Biochemist: The target is an anti-sigma factor antagonist from Verrucomicrobiota: MKPTVRTHPNAVVIELEGDADLATVPEFQKIVREQMKAGVKRLIIDFTKVTFVNTPVWAVVVEYYQHASSSGTEFALAGIQGRVDASFKIVRLGDFITHLPTVEAALTATDLTSKR

The starting binder is a nanobody: QVQLQESGGGLVQAGGSLRLSCAASGSIFRYALPGWYRQAPGKQREFVAISLASLTRYAGSVKGRFTISRDNAKNTVYLQMNSLEPEDTAVYYCNVLFDDPGYWGQGTQVTVSA

Predicted complex (target, then binder):
């Protein structure tokens, strides 16, 4: 319902939970914008506890992927599974946005801008 | 609940053009990621084009020939299809990927004759 920010030495993890939908967008956008403005080195969107995502949330993900690409911030998604994975595949975000099975993998990766 | 209505299909000669339309109901269309998908007989449904906020993406087989566009005031997405080939023959579906990405309407038939 409400995103949770978890700060790590080299990264910020934005944890989403349950249904991530239009009601989530205002707070999610605010948090991502604040972290980007603060100049974080790595931004991870955590879907581990997410059961459903609709397109308003995916639209925010796309917007801030583009901002991160232009600002040099590493950007990745983590923990996409179940219904969320089905939605993720249909919108084709995996074609260009780094996504990893777990937050731990995203935190420990040496380069989230690696090509696949 | 979003309702979708595809239109604009038909029979066309190879090299011809068609413009598909998809009207969506709902006040939240501006948050949608509208896209076009197609399914030929005996094949799986495949991606054609999607509007991702400020980006557009196309399947390799249609890039340069097809153009997706949207009119948020009319809650409508379009697919302009040029230089059509017989291999483009399929039922074309729009999806705004809003609440249920597994929902697909009846689509609109496009048939390209040699």
């Amino acid at each position: 319902m409400k995103p949770t920010v978890r700060t790590h030495p080299n990264a910020v993890v934005i944890e989403l939970e349950g249904d991530a939908d239009l009601a989530t967008v205002p707070e999610f956008q605010k948090i991502v914008r604040e972290q980007m403005k603060a100049g974080v080195k790595r931004l991870i969107i955590d879907f581990t506890k997410v059961t459903f995502v609709n397109t308003p949330v995916w639209a925010v993900v796309v917007e801030y992927y583009q901002h991160a690409s232009s600002s040099g911030t590493e950007f990745a998604l983590a923990g996409i599974q179940g219904r969320v994975d089905a939605s993720f595949k249909i919108v084709r975000l995996g074609d260009f946005i780094t996504h990893l099975p777990t937050v731990e993998a995203a935190l420990t990766a040496t380069d989230l801008t690696s090509k696949r | 609940q979003v309702q979708l209505q595809e239109s604009g299909g038909g029979l066309v000669q190879a090299g011809g053009s068609l413009r598909l339309s998809c009207a969506a109901s709902g006040s939240i269309f501006r948050y949608a990621l509208p896209g076009w998908y197609r399914q030929a007989p005996g094949k799986q449904r495949e991606f054609v084009a999607i509007s991702l906020a400020s980006l557009t993406r196309y399947a390799g087989s249609v890039k340069g020939r097809f153009t997706i566009s949207r009119d948020n005031a009319k809650n409508t997405v379009y697919l302009q299809m040029n230089s059509l080939e017989p291999e483009d023959t399929a039922v074309y579906y729009c999806n705004v990927l809003f609440d249920d990405p597994g929902y697909w309407g009846q689509g609109t038939q496009v048939t390209v004759s040699a």

Where do they meet?

Structural biologist: At a mostly helical site, where the target's hydrophobic W58, V62, I90, V91, L93 and F96 are accompanied by polar T55, Q66, S87, R92 and D95. All three binder CDR loops and some framework residues take part. Numbering runs sequentially along each chain, without an antibody scheme. The structures and all changes in binding are predictions, not measurements.

Biochemist: Each candidate is compared with its parent, the best design so far. What does L to S at position 97, in CDR3, do?

Structural biologist: Affinity is expected to stay about the same, so the parent stands. Serine keeps the backbone hydrogen bond to target T55 but gives up leucine's packing against T55 and I90, suggesting that this packing adds little.

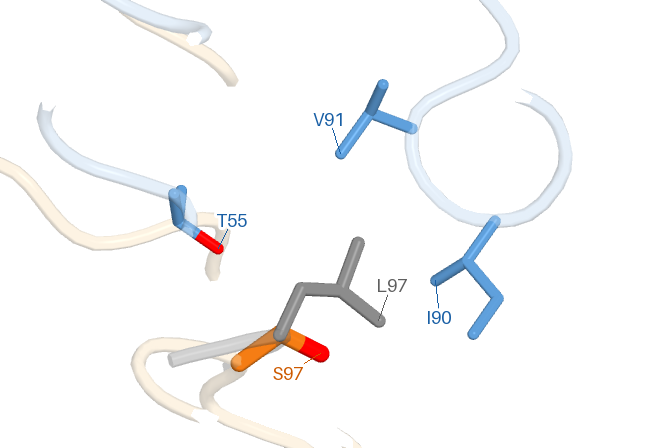
L to S at position 97, with the old side chain gray, the new one orange and target T55, I90 and V91 blue. Each close-up shows one of several predicted models, with close polar atoms joined by dashes; the text counts only contacts that most of the models share.

Biochemist: And R to L at position 57, in CDR2?

Structural biologist: That is expected to reduce affinity, so arginine stays. It forms a salt bridge with target D95 and rests against F96. Leucine cannot pair with a carboxylate, a plausible cost, though this candidate has no reliable modelled pose.

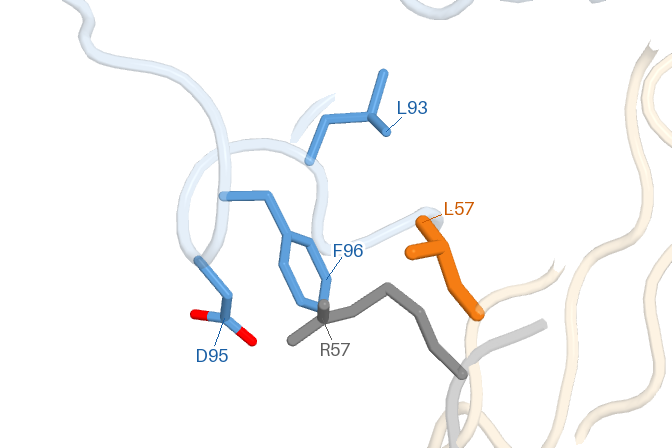
R to L at position 57, with target L93, D95 and F96.

Biochemist: What about L to Y at position 97?

Structural biologist: This mutation is expected to enhance affinity, and the candidate becomes the parent. Tyrosine loses the backbone bond to target T55 but still packs against T55 and I90, adding contact with V91 and a hydrogen bond to S87. Its broad ring and polar tip probably suit this mixed surface.

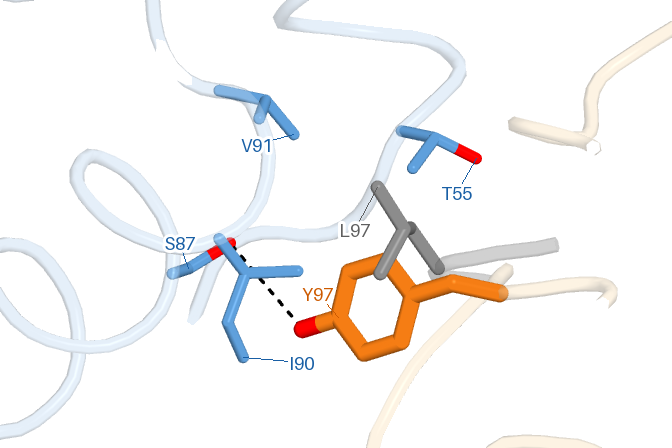
L to Y at position 97, with target T55, S87, I90 and V91.

Biochemist: How does S to H at position 54, in CDR2, fare?

Structural biologist: Little change in affinity is expected, and serine remains. Its hydrogen bond to target Q66 disappears and histidine finds no lasting partner, so that bond seems dispensable here.

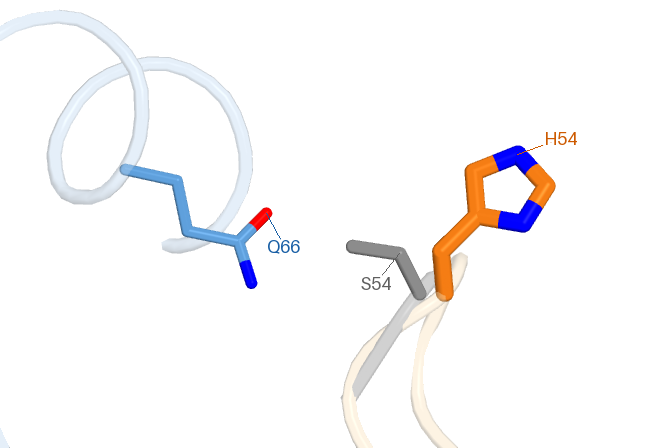
S to H at position 54, with target Q66.

Biochemist: In the same loop, L to T at position 52?

Structural biologist: Threonine is expected to reduce affinity and is not kept. Leucine lies against target W58, A59 and V62, whereas threonine touches L93 and hydrogen-bonds to the V91 backbone. The new bond apparently cannot repay the lost hydrophobic bulk.

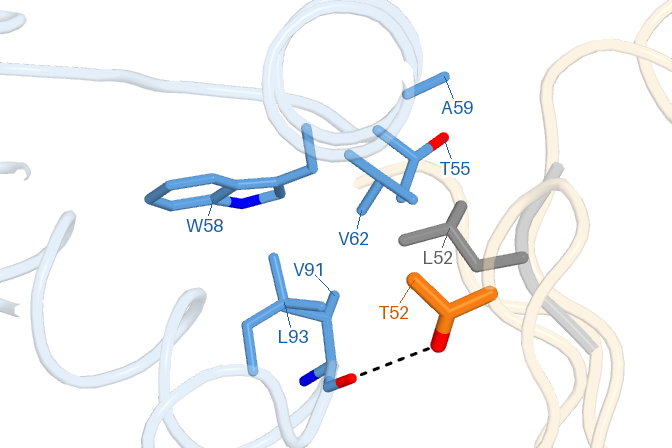
L to T at position 52, with target W58, A59, V62, V91 and L93.

Biochemist: And L to E at position 52?

Structural biologist: It is expected to reduce affinity sharply, so leucine stays. The complex cannot be modelled with confidence, but placing a charge among leucine's nonpolar neighbours would probably mean shedding water with nothing in return.

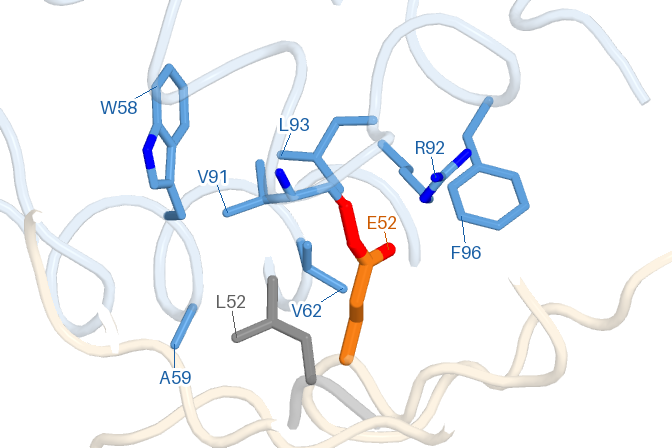
L to E at position 52, with target W58, A59, V62 and L93.

Biochemist: What happens with Y to Q at position 97?

Structural biologist: The parent keeps tyrosine, because glutamine is expected to reduce affinity. It only grazes target T55 and I90, without the V91 contact or the S87 hydrogen bond. A polar tip without the ring appears insufficient.

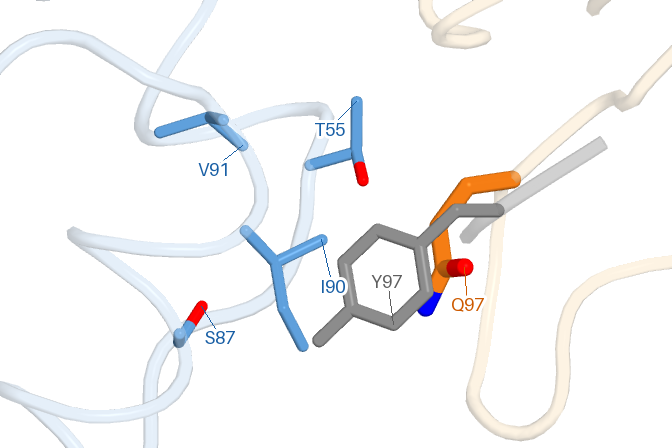
Y to Q at position 97, with target T55, S87, I90 and V91.

Biochemist: How about I to V at position 50, in CDR2?

Structural biologist: Expected affinity is about level, and isoleucine stays. The shorter valine loosens contact with target R92. Binder Y97 also loses its bond to target S87, hinting that tyrosine's advantage does not rest on that bond alone.

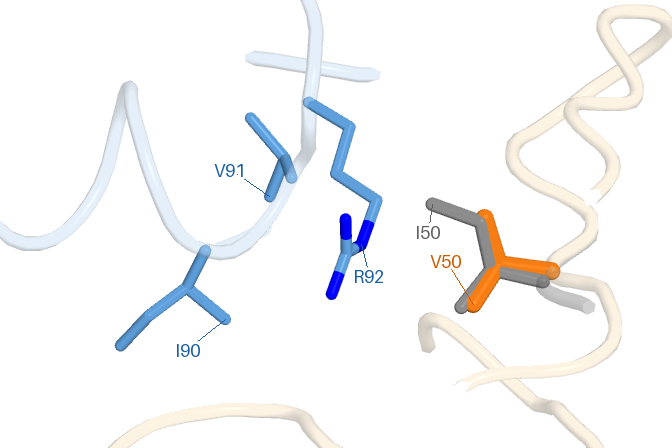
I to V at position 50, with target I90, V91 and R92.

Biochemist: What does R to H at position 57 do?

Structural biologist: It is expected to enhance affinity greatly, and joins Y97 in the parent. Arginine has a salt bridge to target D95 and a hydrogen bond to the R92 backbone. Histidine instead hydrogen-bonds to D95 and packs against it, keeping contact with F96. Binder L52 also reaches target F96, and the binder's S54 backbone bonds to target Q66. A compact polar ring may let the whole loop settle better.

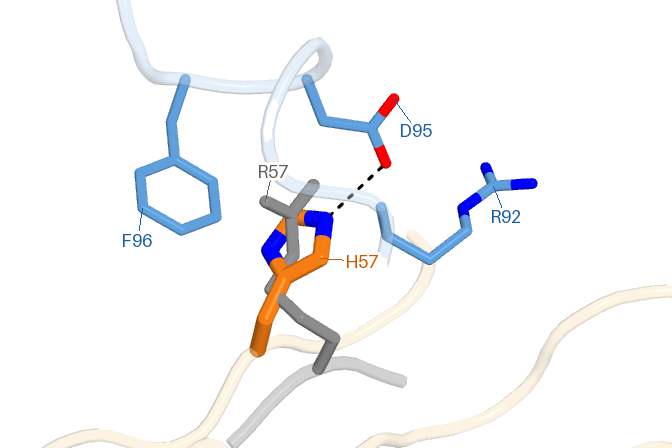
R to H at position 57, with target R92, D95 and F96.

Biochemist: And H to A at position 57?

Structural biologist: Alanine is expected to reduce affinity greatly, so histidine is retained. The contacts with target D95 and F96 vanish, as do those just gained by binder L52 and S54. A methyl group is presumably too short, and it offers no hydrogen bond.

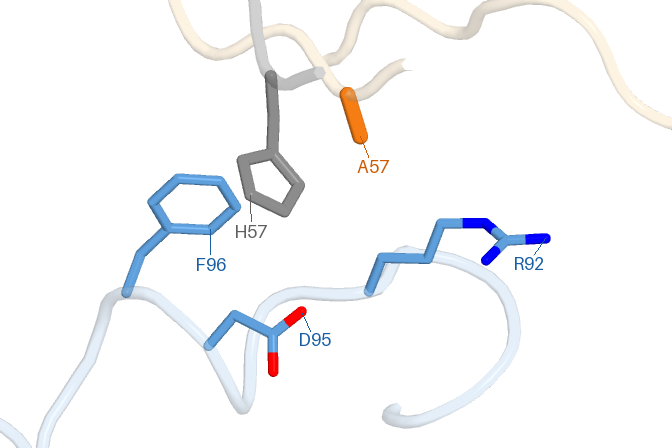
H to A at position 57, with target R92, D95 and F96.

Biochemist: What about L to Y at position 52?

Structural biologist: That is expected to leave affinity much as it is, and the parent is unchanged. Both residues contact target V62, V91, L93 and F96. The ring seems to fit, but its added hydrogen bond to the V91 backbone brings no evident benefit.

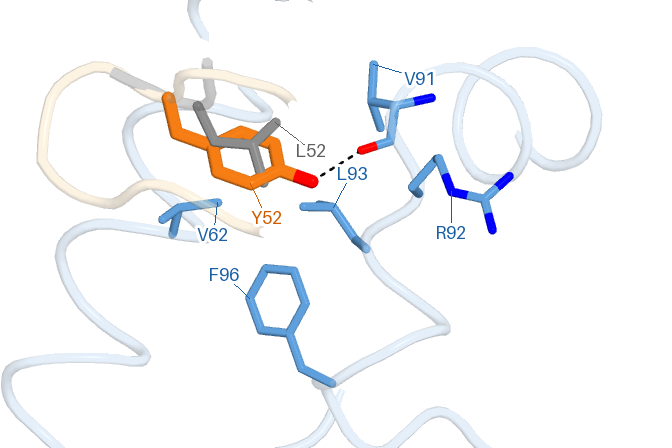
L to Y at position 52, with target V62, V91, L93 and F96.

Biochemist: And L to V at position 52?

Structural biologist: A large reduction in affinity is expected, so leucine remains. Valine still meets target V62 and L93 but no longer V91 or F96. Hydrophobic character apparently needs enough reach to go with it.

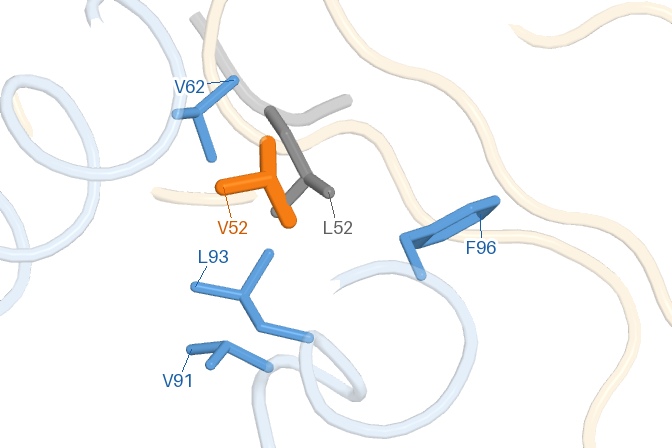
L to V at position 52, with target V62, V91, L93 and F96.

Biochemist: In CDR1, how does L to Y at position 33 fare?

Structural biologist: It is expected to reduce affinity sharply and is dropped. Tyrosine keeps leucine's contacts with target T55 and V91, adds W58, and hydrogen-bonds to the T55 and A59 backbones. Those gains do not explain the result. Burying the hydroxyl may be costly or may displace CDR2, since binder L52 loses target V62 and binder L55 loses target Y65.

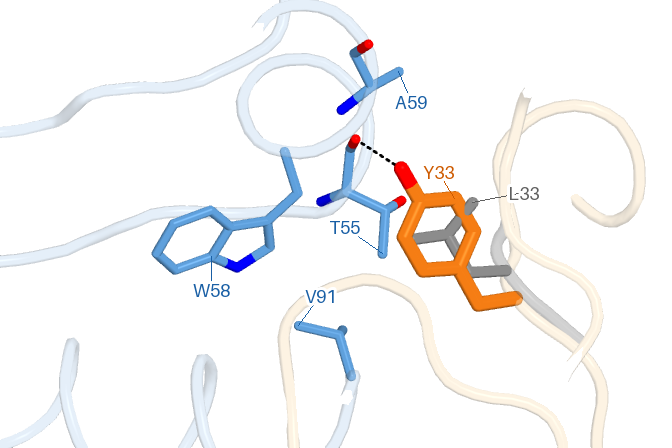
L to Y at position 33, with target T55, W58, A59 and V91.

Biochemist: What of F to S at position 98, in CDR3?

Structural biologist: Serine is expected to reduce affinity greatly, so phenylalanine stays. In the parent it packs against target N54 and P56 while its backbone bonds to that of T55. The ring may hold that pairing in place, though the candidate's pose is too uncertain to tell.

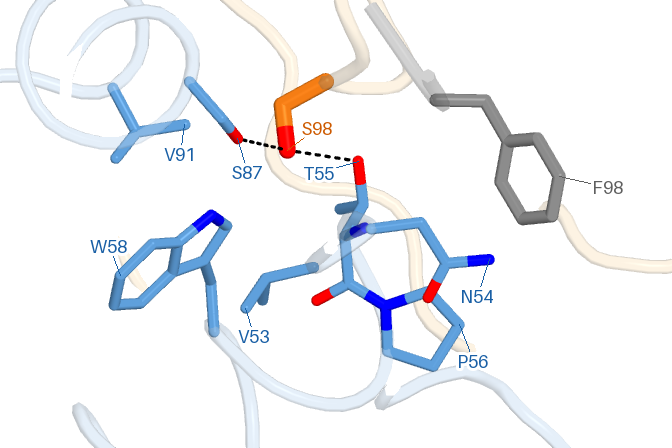
F to S at position 98, with target N54, T55 and P56.

Biochemist: And L to F at position 55, in CDR2?

Structural biologist: This one is expected to reduce affinity and is set aside. Phenylalanine keeps target V62, Q66 and F96 but loses Y65, while binder L52 shifts from target L93 and F96 toward W58 and A59. The larger side chain may disturb its neighbour's fit.

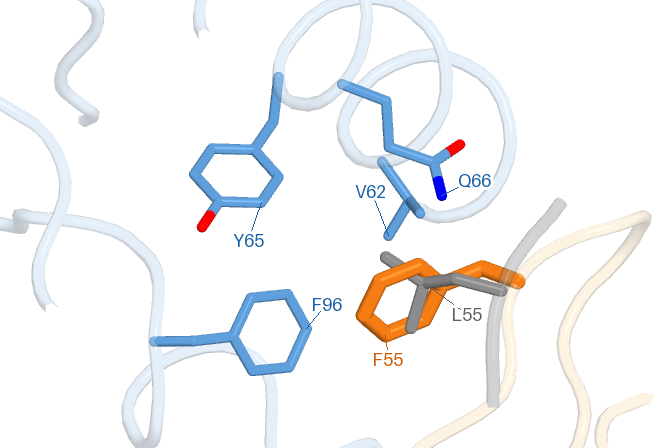
L to F at position 55, with target V62, Y65, Q66 and F96.

Biochemist: What happens with L to F at position 33?

Structural biologist: Phenylalanine is expected to enhance affinity and is carried forward with H57 and Y97. It extends leucine's packing against target T55 and V91 to W58 and A59, probably filling this largely nonpolar patch better. That points to the hydroxyl as tyrosine's problem here.

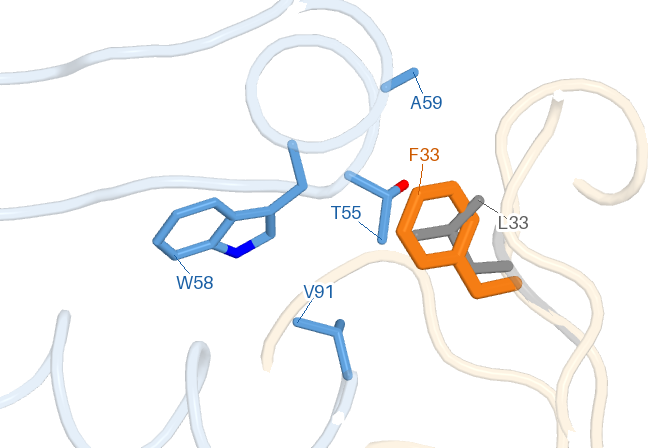
L to F at position 33, with target T55, W58, A59 and V91.

Biochemist: And F to R at position 33?

Structural biologist: The mutation is expected to reduce affinity steeply, so the parent stands. Arginine touches target V91 and hydrogen-bonds to the I90 backbone, but abandons T55, W58 and A59. A flexible, charged chain is likely a poor substitute for the ring.

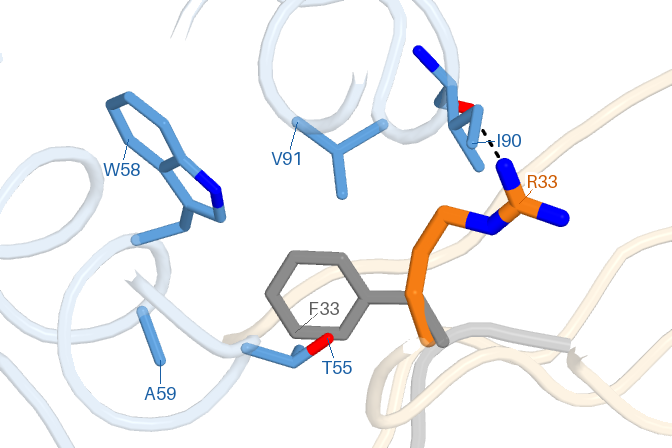
F to R at position 33, with target T55, W58, A59, I90 and V91.

Biochemist: How about A to Y at position 32, also in CDR1?

Structural biologist: No real shift in affinity is expected, and alanine stays. It only brushes target T55, and tyrosine makes no persistent contact, so the extra bulk probably points away from the interface.

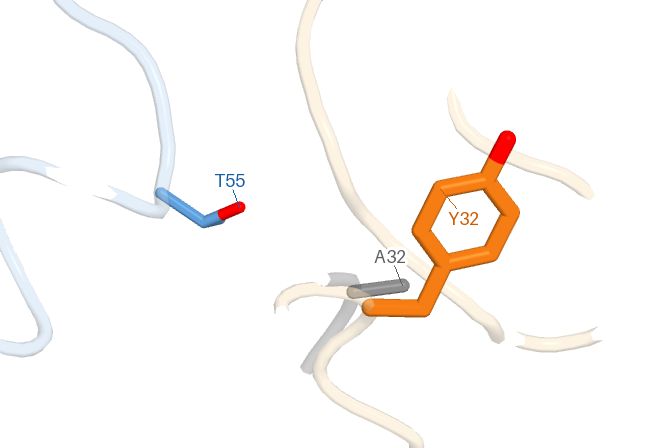
A to Y at position 32, with target T55.

Biochemist: What does F to T at position 33 do?

Structural biologist: It is expected to reduce affinity greatly, and phenylalanine is kept. Threonine loses target W58 and A59 and scarcely reaches T55 and V91, presumably leaving the ring's space unfilled.

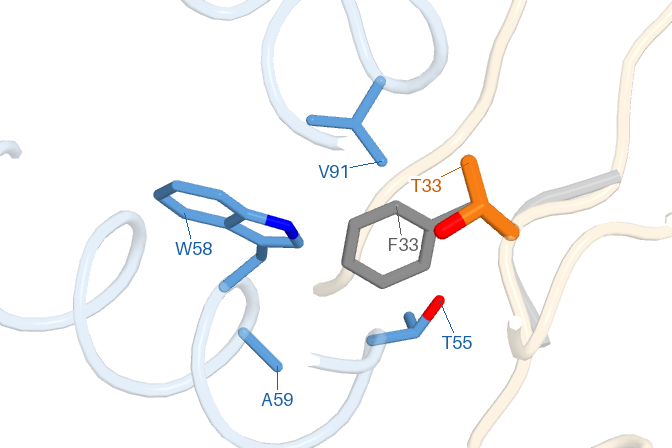
F to T at position 33, with target T55, W58, A59 and V91.

Biochemist: Which design comes out best overall?

Structural biologist: The one combining L to F at position 33, R to H at position 57 and L to Y at position 97. Together these are expected to enhance affinity greatly over the start, and the interface is modelled with confidence. Its sequence is: QVQLQESGGGLVQAGGSLRLSCAASGSIFRYAFPGWYRQAPGKQREFVAISLASLTHYAGSVKGRFTISRDNAKNTVYLQMNSLEPEDTAVYYCNVYFDDPGYWGQGTQVTVSA

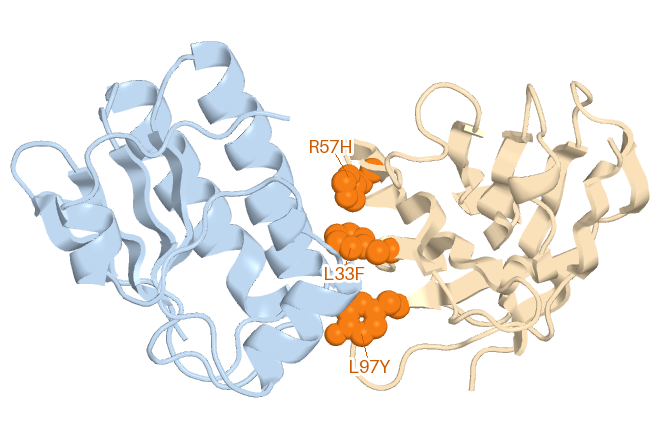
The final complex, with the target pale blue, the binder pale orange and side chains that differ from the start as orange spheres.

Biochemist: So what does this target want from a binder?

Structural biologist: The predictions favor rings matched to their surroundings: nonpolar phenylalanine at binder position 33 against target W58, A59 and V91, histidine at 57 against target D95 and F96, and tyrosine at 97 across target T55, S87, I90 and V91. They also favor keeping a sizeable hydrophobic residue at binder position 52, leucine at 55 and phenylalanine at 98. The mutations tried at 32, 50 and 54 matter little.

They argue against short or charged side chains at 33 and 52, tyrosine at 33, leucine or alanine at 57, phenylalanine at 55, glutamine at 97 and serine at 98. An extra hydrogen bond does not reliably raise predicted affinity here, especially when it comes at the expense of packing.